The starting design is an 82-residue minibinder that lays its helices 2 and 4 against a winged helix-turn-helix transcriptional regulator from Halomarina sp. BCD28.

Target sequence: MPDPTLEYLNRKGAIELLCEVKPGGSRFSELDDALPVSHQTLSRRLEEGREASLLERKAISGHRGTTHTHLLTPRGAKLRLWWEELGLTASYQLYKKARQQFLDESAAMRDELEGDSNDTKPLVGDEPTTPFEAEFHRGFRTNQDSSD

Starting binder: MEEKIEEYRSLIDRFPGLSVKELIYILQQMYGEQNGDIEIEEDASLEELLRIMAKLDLSIETLEKYLKRFAEVEEEEERRRR

Predicted complex (target, then binder):
């Protein structure tokens, strides 16, 4: 049975998007920062959510001109309130925190590998290489080379 | 103002299908669209909501508009279900 709401919710990022939208509205950039989807995918999910009558877009005038926010429709809000009763929104928040922690740790791990690689194979063409490294070789290192 | 609280109560009484949780969401949406997020306790009572509405001096006309929009979803679902 093709339920249009369920069809939308099965698309990548749709449930997460509906969990992220604030009652008073969320800007595209806020949603993009919070969701692990491309700009293009987010734009499509927002449009599809409007077509499913779960989302709406509203222009808001401010001191920097007009911006747009995305809001849950009454139908979308009813769905989200039911999800809160189920515990789905709480689960999403836990998932979001865990995902961010994983991404942060992965980035730190990659930075360590690059640091090891740079120590093992310094790039030719780096002047000796940054101004700090030049000072290290000249005399800064003989007295101290500890930031304190 | 107590008189404004009774005005809000009279209006909300016209929409008995809306739960207190829906009223909280409506208030957050209505206020947040223009002013930024507002925190309301998840377990707030109707009396607490009425006092918040009065403190914020919310427009009766605007509130009625939002209440109608949310109530219409209930009616649409009933028609769809048959």
């Amino acid at each position: 049975m093709p339920d249009p709401t369920l069809e939308y919710l099965n698309r990548k990022g749709a449930i997460e998007l509906l969990c992220e939208v604030k009652p008073g509205g969320s800007r595209f950039s806020e949603l993009d920062d919070a969701l692990p989807v491309s700009h293009q995918t987010l734009s499509r999910r927002l449009e599809e959510g409007r077509e499913a009558s779960l989302l709406e877009r509203k222009a808001i005038s401010g001191h920097r001109g007009t911006t747009h926010t995305h809001l849950l429709t009454p139908r979308g809000a009813k769905l989200r309130l039911w999800w809160e009763e189920l515990g789905l929104t709480a689960s999403y928040q836990l998932y979001k925190k865990a995902r961010q922690q994983f991404l942060d740790e992965s980035a730190a791990m990659r930075d360590e590998l690059e640091g090891d690689s740079n120590d093992t194979k310094p790039l030719v063409g780096d002047e000796p290489t940054t101004p700090f490294e030049a000072e290290f070789h000249r005399g800064f290192r003989t007295n101290q080379d500890s930031s304190d | 103002m107590e008189e404004k609280i009774e005005e809000y109560r009279s209006l909300i009484d016209r929409f008995p299908g809306l739960s207190v949780k829906e009223l909280i969401y409506i208030l957050q949406q209505m206020y947040g669209e223009q002013n930024g997020d507002i925190e309301i306790e998840e377990d707030a009572s109707l009396e607490e909501l009425l006092r918040i509405m009065a403190k914020l001096d919310l427009s009766i006309e605007t509130l009625e508009k939002y209440l109608k929009r949310f109530a219409e979803v209930e009616e649409e679902e009933e028609r769809r279900r048959r």

On binder helix 2, Y25 rests against target P23, L72, A77 and L81, while Q29 hydrogen bonds to the target backbone at P23 and L72. On helix 4, binder F70 and V73 meet target P74. Salt bridges join binder E33, D37, R69 and E74 to target K58, K22, E56 and K78, respectively. All structures and outcomes here are computed, with no experimental measurement behind them.

Substitutions always refer to the binder, and each variant is compared with the parent sequence, meaning the best design so far.

## Variant 1

If the binder is edited by E22A/Y25K/F70D/E77D, it is predicted to bind far less strongly. No reliable docking emerges. Binder Y25 and F70 covered a nonpolar patch around target A77, and putting charges there probably costs much of that packing.

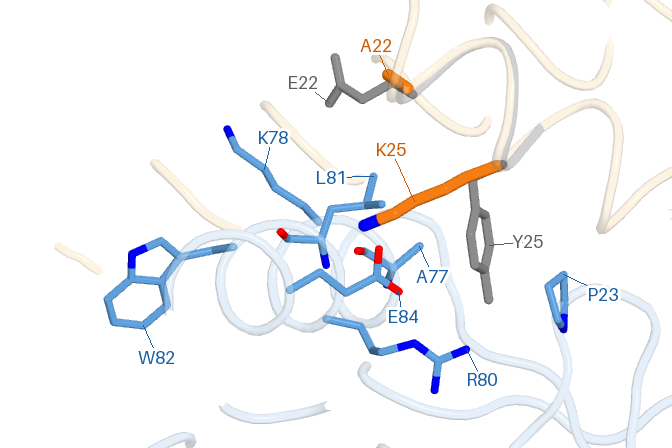
Y25K and E22A overlaid on the parent pose near target P23, A77 and L81, with old side chains gray, new ones orange and target residues blue. These views use one predicted model apiece and draw its polar contacts as dashes; a bond that most other predictions lack is treated as absent in the text.

## Variant 2

Predicted affinity for Q29Y/G32Y/E77Q goes down sharply. The binder has no dependable placement. Its Q29 amide had hydrogen bonded to the target backbone and its G32 just grazed target G24, so two added rings may crowd this part of helix 2.

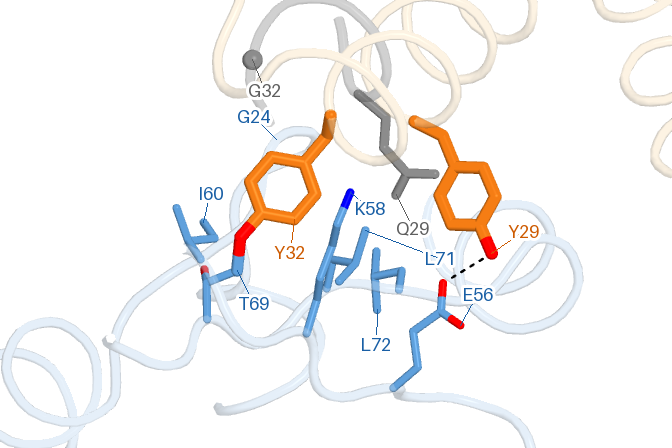
Q29Y and G32Y near target G24, K58, L71 and L72.

## Variant 3

With Q29I/E33R/Y66V/F70P in place, the binder is expected to bind much worse. Its position becomes uncertain, with several possible causes. Isoleucine cannot make the side-chain hydrogen bonds of binder Q29, arginine brings positive charge toward target K58, and proline tends to disrupt a helix.

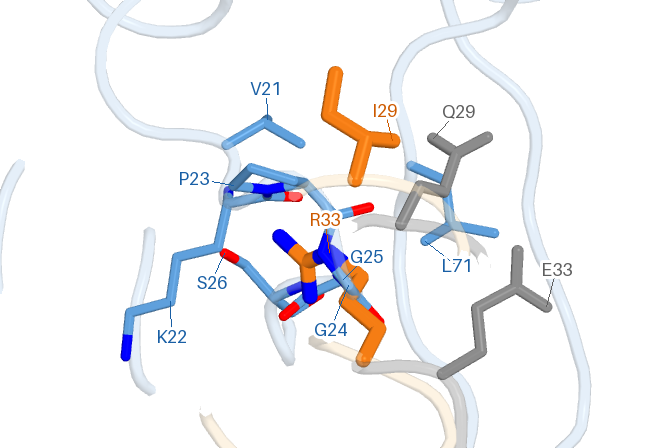
Q29I and E33R overlaid on the parent pose near target P23, G24 and L71.

## Variant 4

For E22N/R69P/E77T, predicted affinity relative to the parent sequence falls steeply. The complex cannot be modelled with confidence. Binder R69 paired with target E56 and leaned on P74; proline removes the charge and may also distort helix 4.

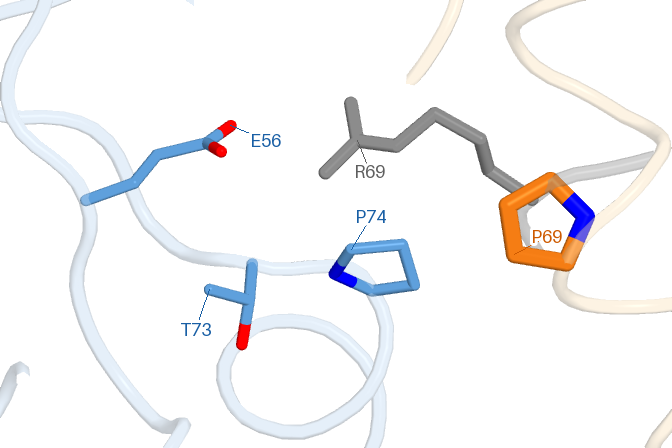
R69P overlaid on the parent pose near target E56, T73 and P74.

## Variant 5

Editing the binder by K21Q/E22K/D37P/E77L is predicted to weaken binding greatly. No convincing arrangement is found. Three acids disappear, including binder D37, which paired with target K22, and binder E77, which lay against target K78. That plausibly suits these lysines poorly.

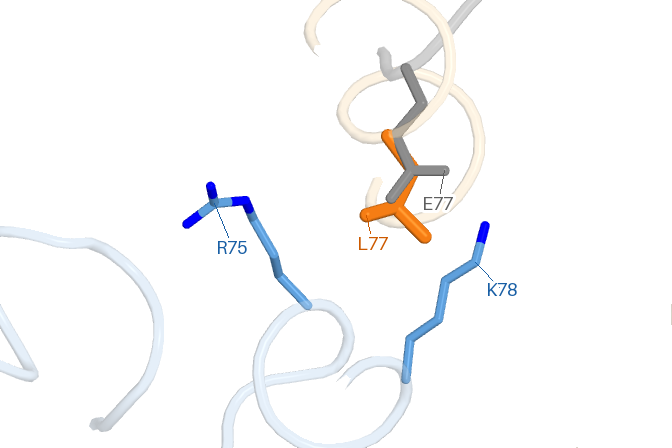
E77L overlaid on the parent pose near target R75 and K78.

## Variant 6

Predicted affinity for Y25N/E33I/E74D/E77K drops a long way. The binding mode is unresolved. Asparagine is too small and polar to cover the surface under binder Y25, isoleucine cannot pair with target K58, and the new lysine could repel target K78.

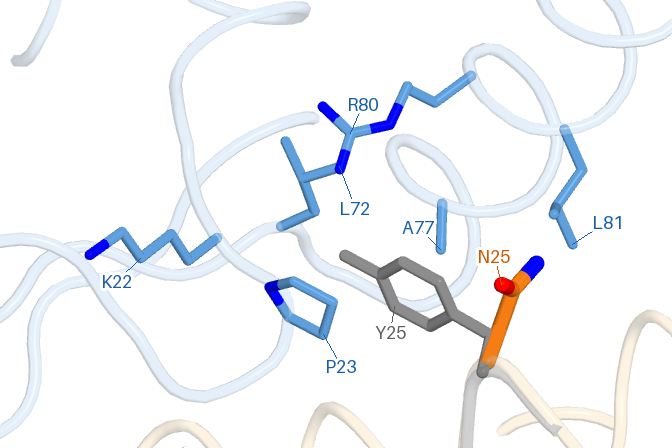
Y25N overlaid on the parent pose near target P23, L72, A77 and L81.

## Variant 7

With E22M/Q28V/V73L/E77Y in place, the modelled binder binds much worse. It fails to settle into a trustworthy pose. Binder V73 sat against target P74 and R75, with binder E77 against K78, so larger replacements may fit badly, though the contacts cannot identify a cause.

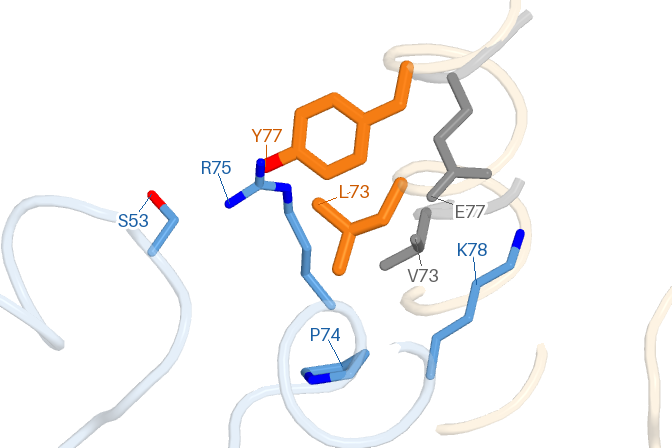
E77Y and V73L overlaid on the parent pose near target P74, R75 and K78.

## Variant 8

For R69Y/E74D/E77F, predicted affinity falls relative to the parent sequence. Binder Y69 still meets target P74, but the bridge to E56 is gone. The shorter D74 loses target K78 and only brushes R75, while F77 moves to target L79.

Binder E22 picks up target K78, binder R81 meets target W82, and binder E42 no longer sits close to the like-charged target E84. These gains apparently do not cover the losses.

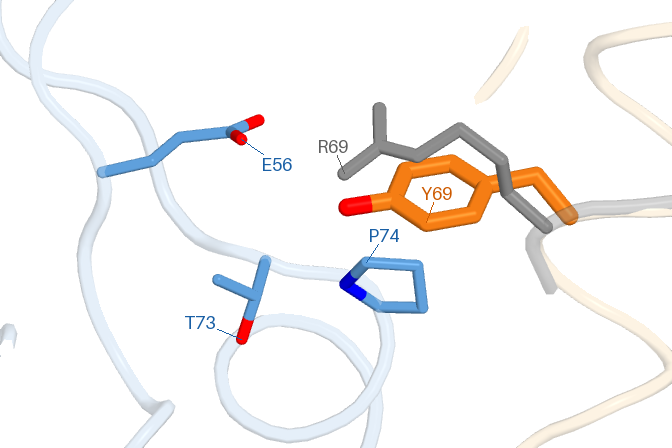
R69Y near target E56, T73 and P74.

## Variant 9

If the binder carries E22R/V73L/R80A, it is predicted to bind far less strongly. There is no reliable complex to inspect. Removing binder R80 takes a positive charge away from target R75, but E22R adds one near target L81, and V73L enlarges a side chain against target P74. Their effects cannot be separated.

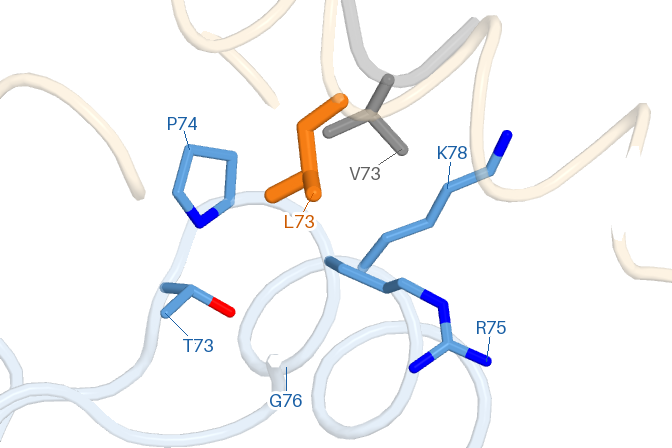
V73L overlaid on the parent pose near target P74, R75 and K78.

## Variant 10

Predicted affinity for E33Q/E74N/R80A goes up. Binder Q33 keeps its contacts with target G24 and L71 and hydrogen bonds to K58, while binder N74 hydrogen bonds to target K78. Neutral amides thus replace both salt bridges without abandoning the lysines.

Binder A80 makes no lasting contact, ending the like-charge approach to target R75. That relief may help, but R80A was also in variant 9 and cannot be credited alone. All three substitutions are carried forward into the new parent sequence.

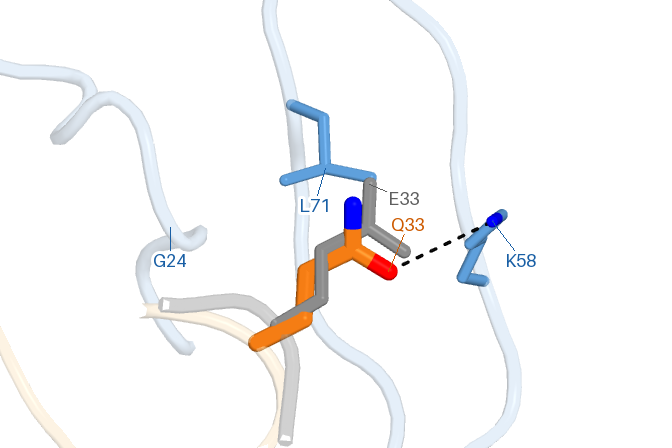
E33Q near target G24, K58 and L71.

## Variant 11

With K21H/Q29S/Q33E in place, the binder is expected to bind worse. Binder S29 keeps the hydrogen bond to the backbone of target P23 but loses the one to L72, probably for lack of reach. Binder E33 regains its bridge to target K58 yet gives up G24 and L71. Binder H21 remains peripheral, and Y25 loses target L81.

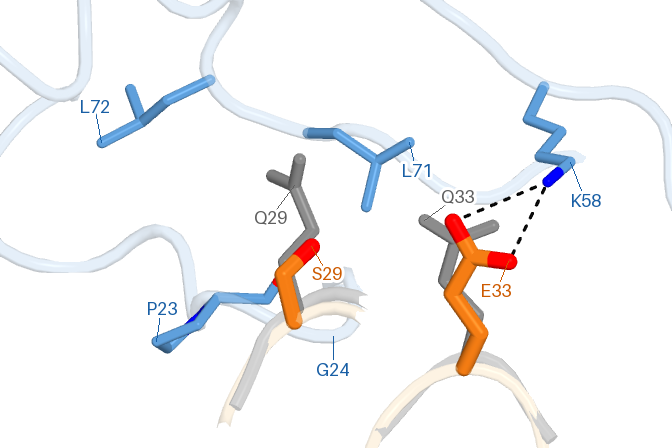
Q29S and Q33E near target P23, G24, K58, L71 and L72.

## Variant 12

For K21N/E22K/D37L/E76Q, predicted affinity falls well below that of the parent sequence. Docking is inconclusive. Binder positions 21 and 76 had little or no target contact, so suspicion falls on the charge reversal at 22 and the loss of the acid facing target K22, both shared with variant 5.

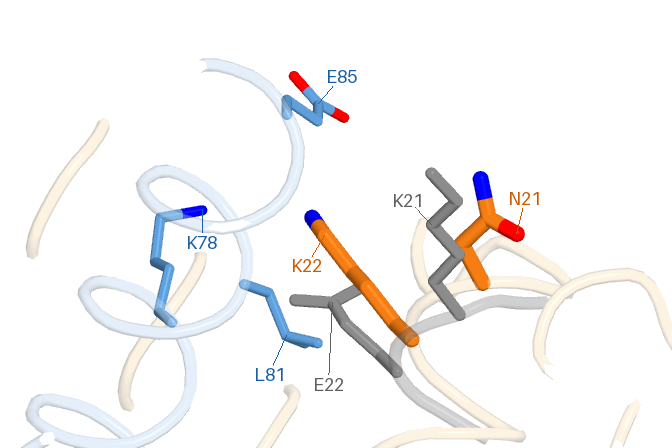
E22K and K21N overlaid on the parent pose near target K78, L81 and E85.

## Variant 13

Changing the binder by Q29D/Q33A/R69T is predicted to make it bind far less strongly. Binder D29 hydrogen bonds to the backbone of target G24 in place of P23 and L72. Binder A33 hardly reaches the target, and T69 retains target P74 but loses E56. Shortening all three side chains seems to thin the interface on both helices.

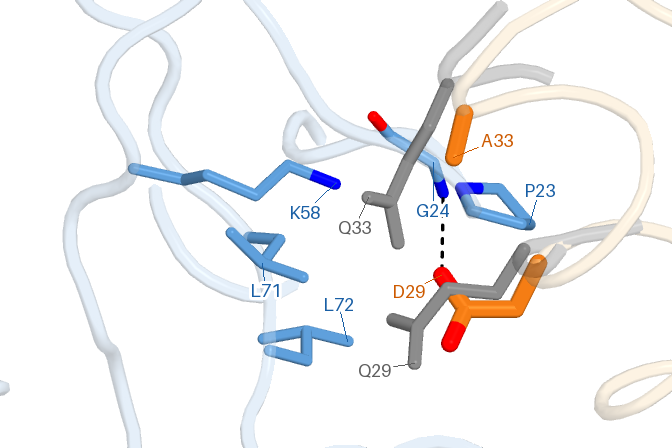
Q29D and Q33A near target P23, G24, K58, L71 and L72.

## Variant 14

Predicted affinity for Y25T/Q29E/F70N goes down heavily. No credible pose remains. Both aromatic rings over the target's nonpolar patch are removed. Glutamate at binder position 29 has glutamine's length, but lacks the amide NH2 that can donate hydrogen bonds to backbone carbonyls.

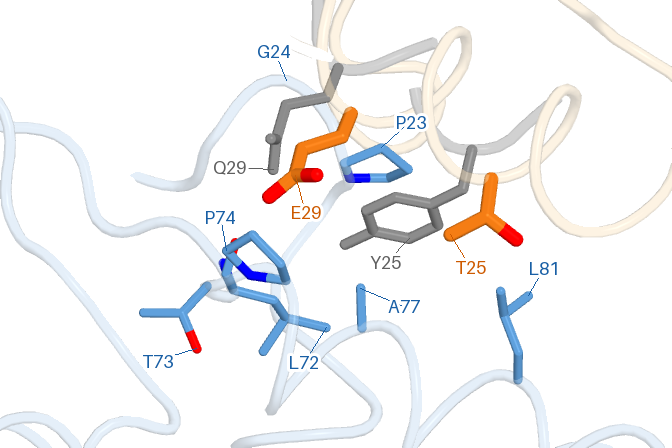
Q29E and Y25T overlaid on the parent pose near target P23, L72, A77 and L81.

## Variant 15

With Q28N/R69K/F70W in place, the binder is predicted to bind worse. Binder N28 still meets target P23, and W70 extends beyond target P74 and A77 to K78 and L81. Binder K69 keeps target P74 but loses the E56 bridge despite its positive charge. Arginine's reach may matter, and broader contact from tryptophan does not guarantee a better fit.

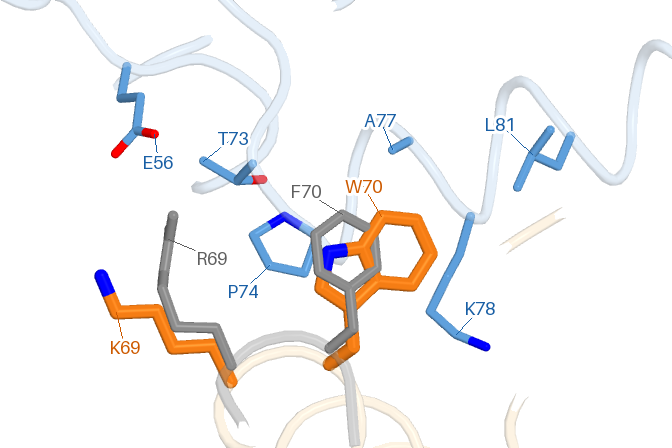
F70W and R69K near target E56, P74, A77, K78 and L81.

## Variant 16

For Q28Y/D37E/F70L/E77M, predicted affinity relative to the parent sequence falls sharply. The binder's placement is unreliable. In the current parent, binder E77 forms a salt bridge with target K78, which methionine cannot do. Losing the F70 ring or adding bulk beside target P23 may also contribute.

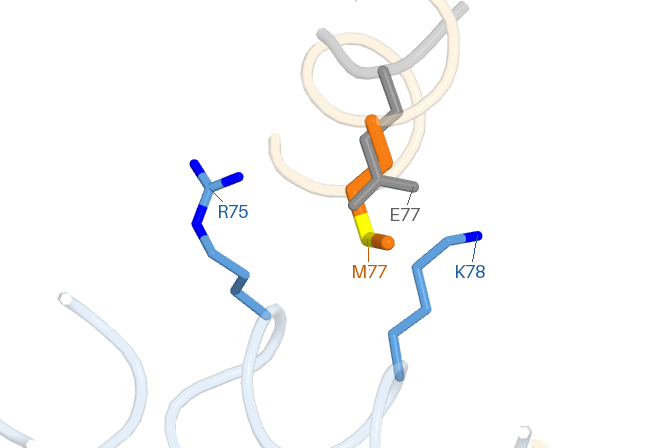
E77M overlaid on the parent pose near target R75 and K78.

## Variant 17

If the binder is edited by Q28L/Q29Y/Q33N/D37K, it is predicted to bind much less strongly. Binder L28 retains target P23. Binder Y29 hydrogen bonds to target E56 and the L72 backbone, but loses the backbone bond to P23, and binder Y25 loses L72.

The shorter binder N33 only skims its former partners, and K37 no longer engages target K22. One new hydrogen bond seems poor compensation.

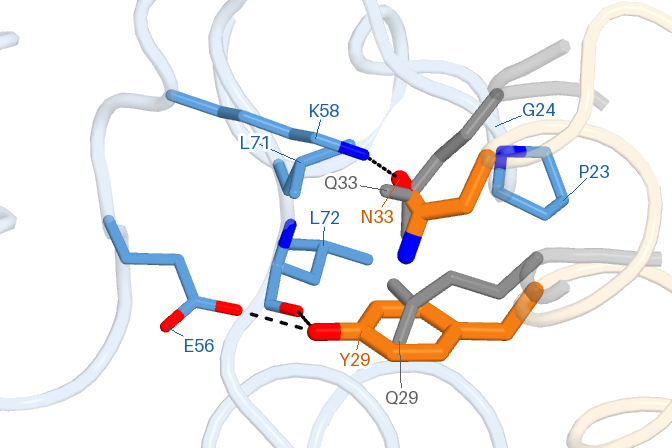
Q29Y and Q33N near target P23, G24, E56, K58, L71 and L72.

## Variant 18

Predicted affinity for E22S/Q29M/N74K/E77R drops steeply. No well-defined complex forms in the model. Methionine cannot reproduce the hydrogen bonds of binder Q29, and both binder residues that made polar contacts with target K78 become positive, inviting repulsion.

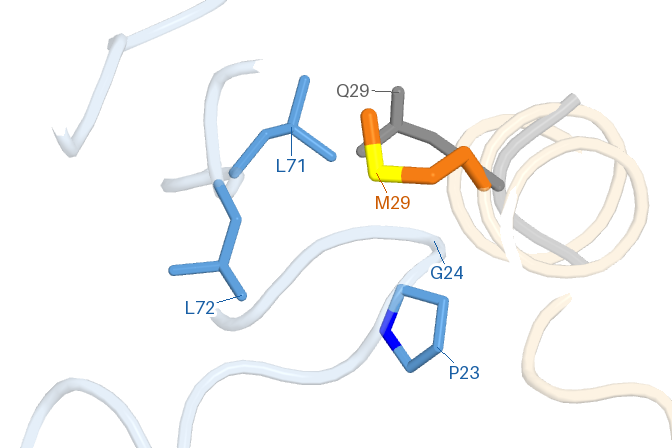
Q29M overlaid on the parent pose near target P23, G24, L71 and L72.

## Variant 19

With K21L/L27I/M30L/E42R in place, the binder is expected to bind better. Binder L21 only brushes target L81, I27 and L30 make no steady target contact, and R42 lightly approaches target E84, a suitable neighbor for a positive charge.

Elsewhere, binder Q29 gains contact with target L71, and binder D37 now nestles against target K22. Subtle repacking within helix 2 could be responsible, but the direct contacts explain little. All four substitutions are kept.

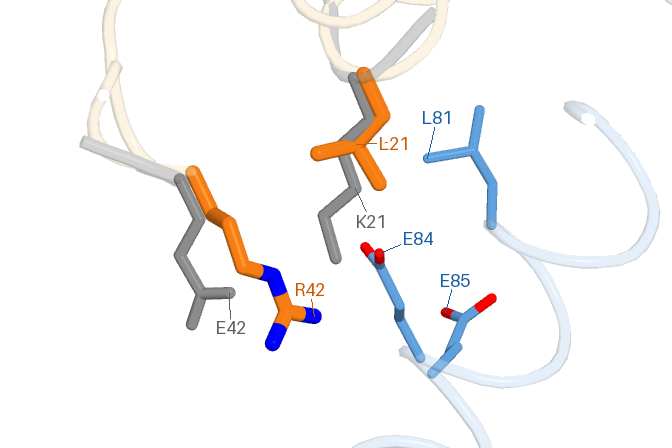
K21L and E42R near target L81, E84 and E85.

## What the target wants

The best design overall is variant 19, which carries K21L/L27I/M30L/E33Q/E42R/E74N/R80A and is predicted to bind better than the start, with a confidently modelled interface.

Final binder: MEEKIEEYRSLIDRFPGLSVLELIYIIQQLYGQQNGDIEIERDASLEELLRIMAKLDLSIETLEKYLKRFAEVNEEEERARR

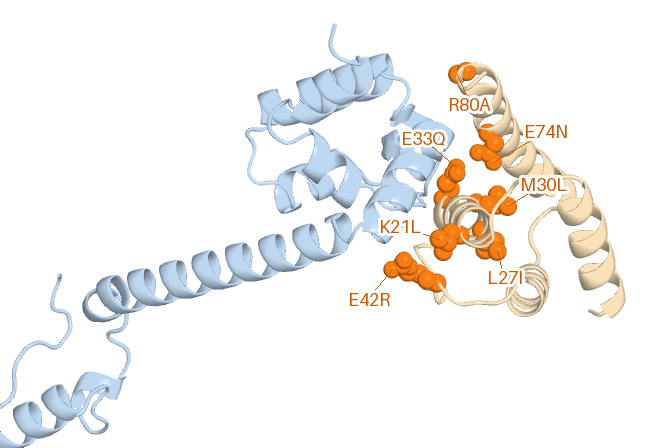
The whole final complex, with the target pale blue, the binder pale orange and side chains that differ from the start as orange spheres.

Every variant changes several residues, so preferences at single positions are inferences. The predictions favor keeping the aromatic binder residues Y25 and F70 over the nonpolar surface formed by target P23, L72, P74, A77 and L81, with a compact V73 alongside. They also favor glutamine at binder position 29, whose length and amide suit the target backbone at P23 and L72. Every variant replacing one of these residues fares worse.

Around that core, the predictions favor binder R69 opposite target E56 and D37 opposite target K22. Target K78 is served by binder E22 and E77, both forming salt bridges in the final model, and by a hydrogen bond from N74. Binder Q33 lies against target G24 and L71, while the hydrogen bond to target K58 now comes from binder Y66.

The predictions argue against positive charges facing target K22, K58, R75 or K78, prolines in helix 4, and small or charged replacements for the aromatic residues. The predicted gains come from sets of substitutions at the rim and away from the contact surface that leave the core intact.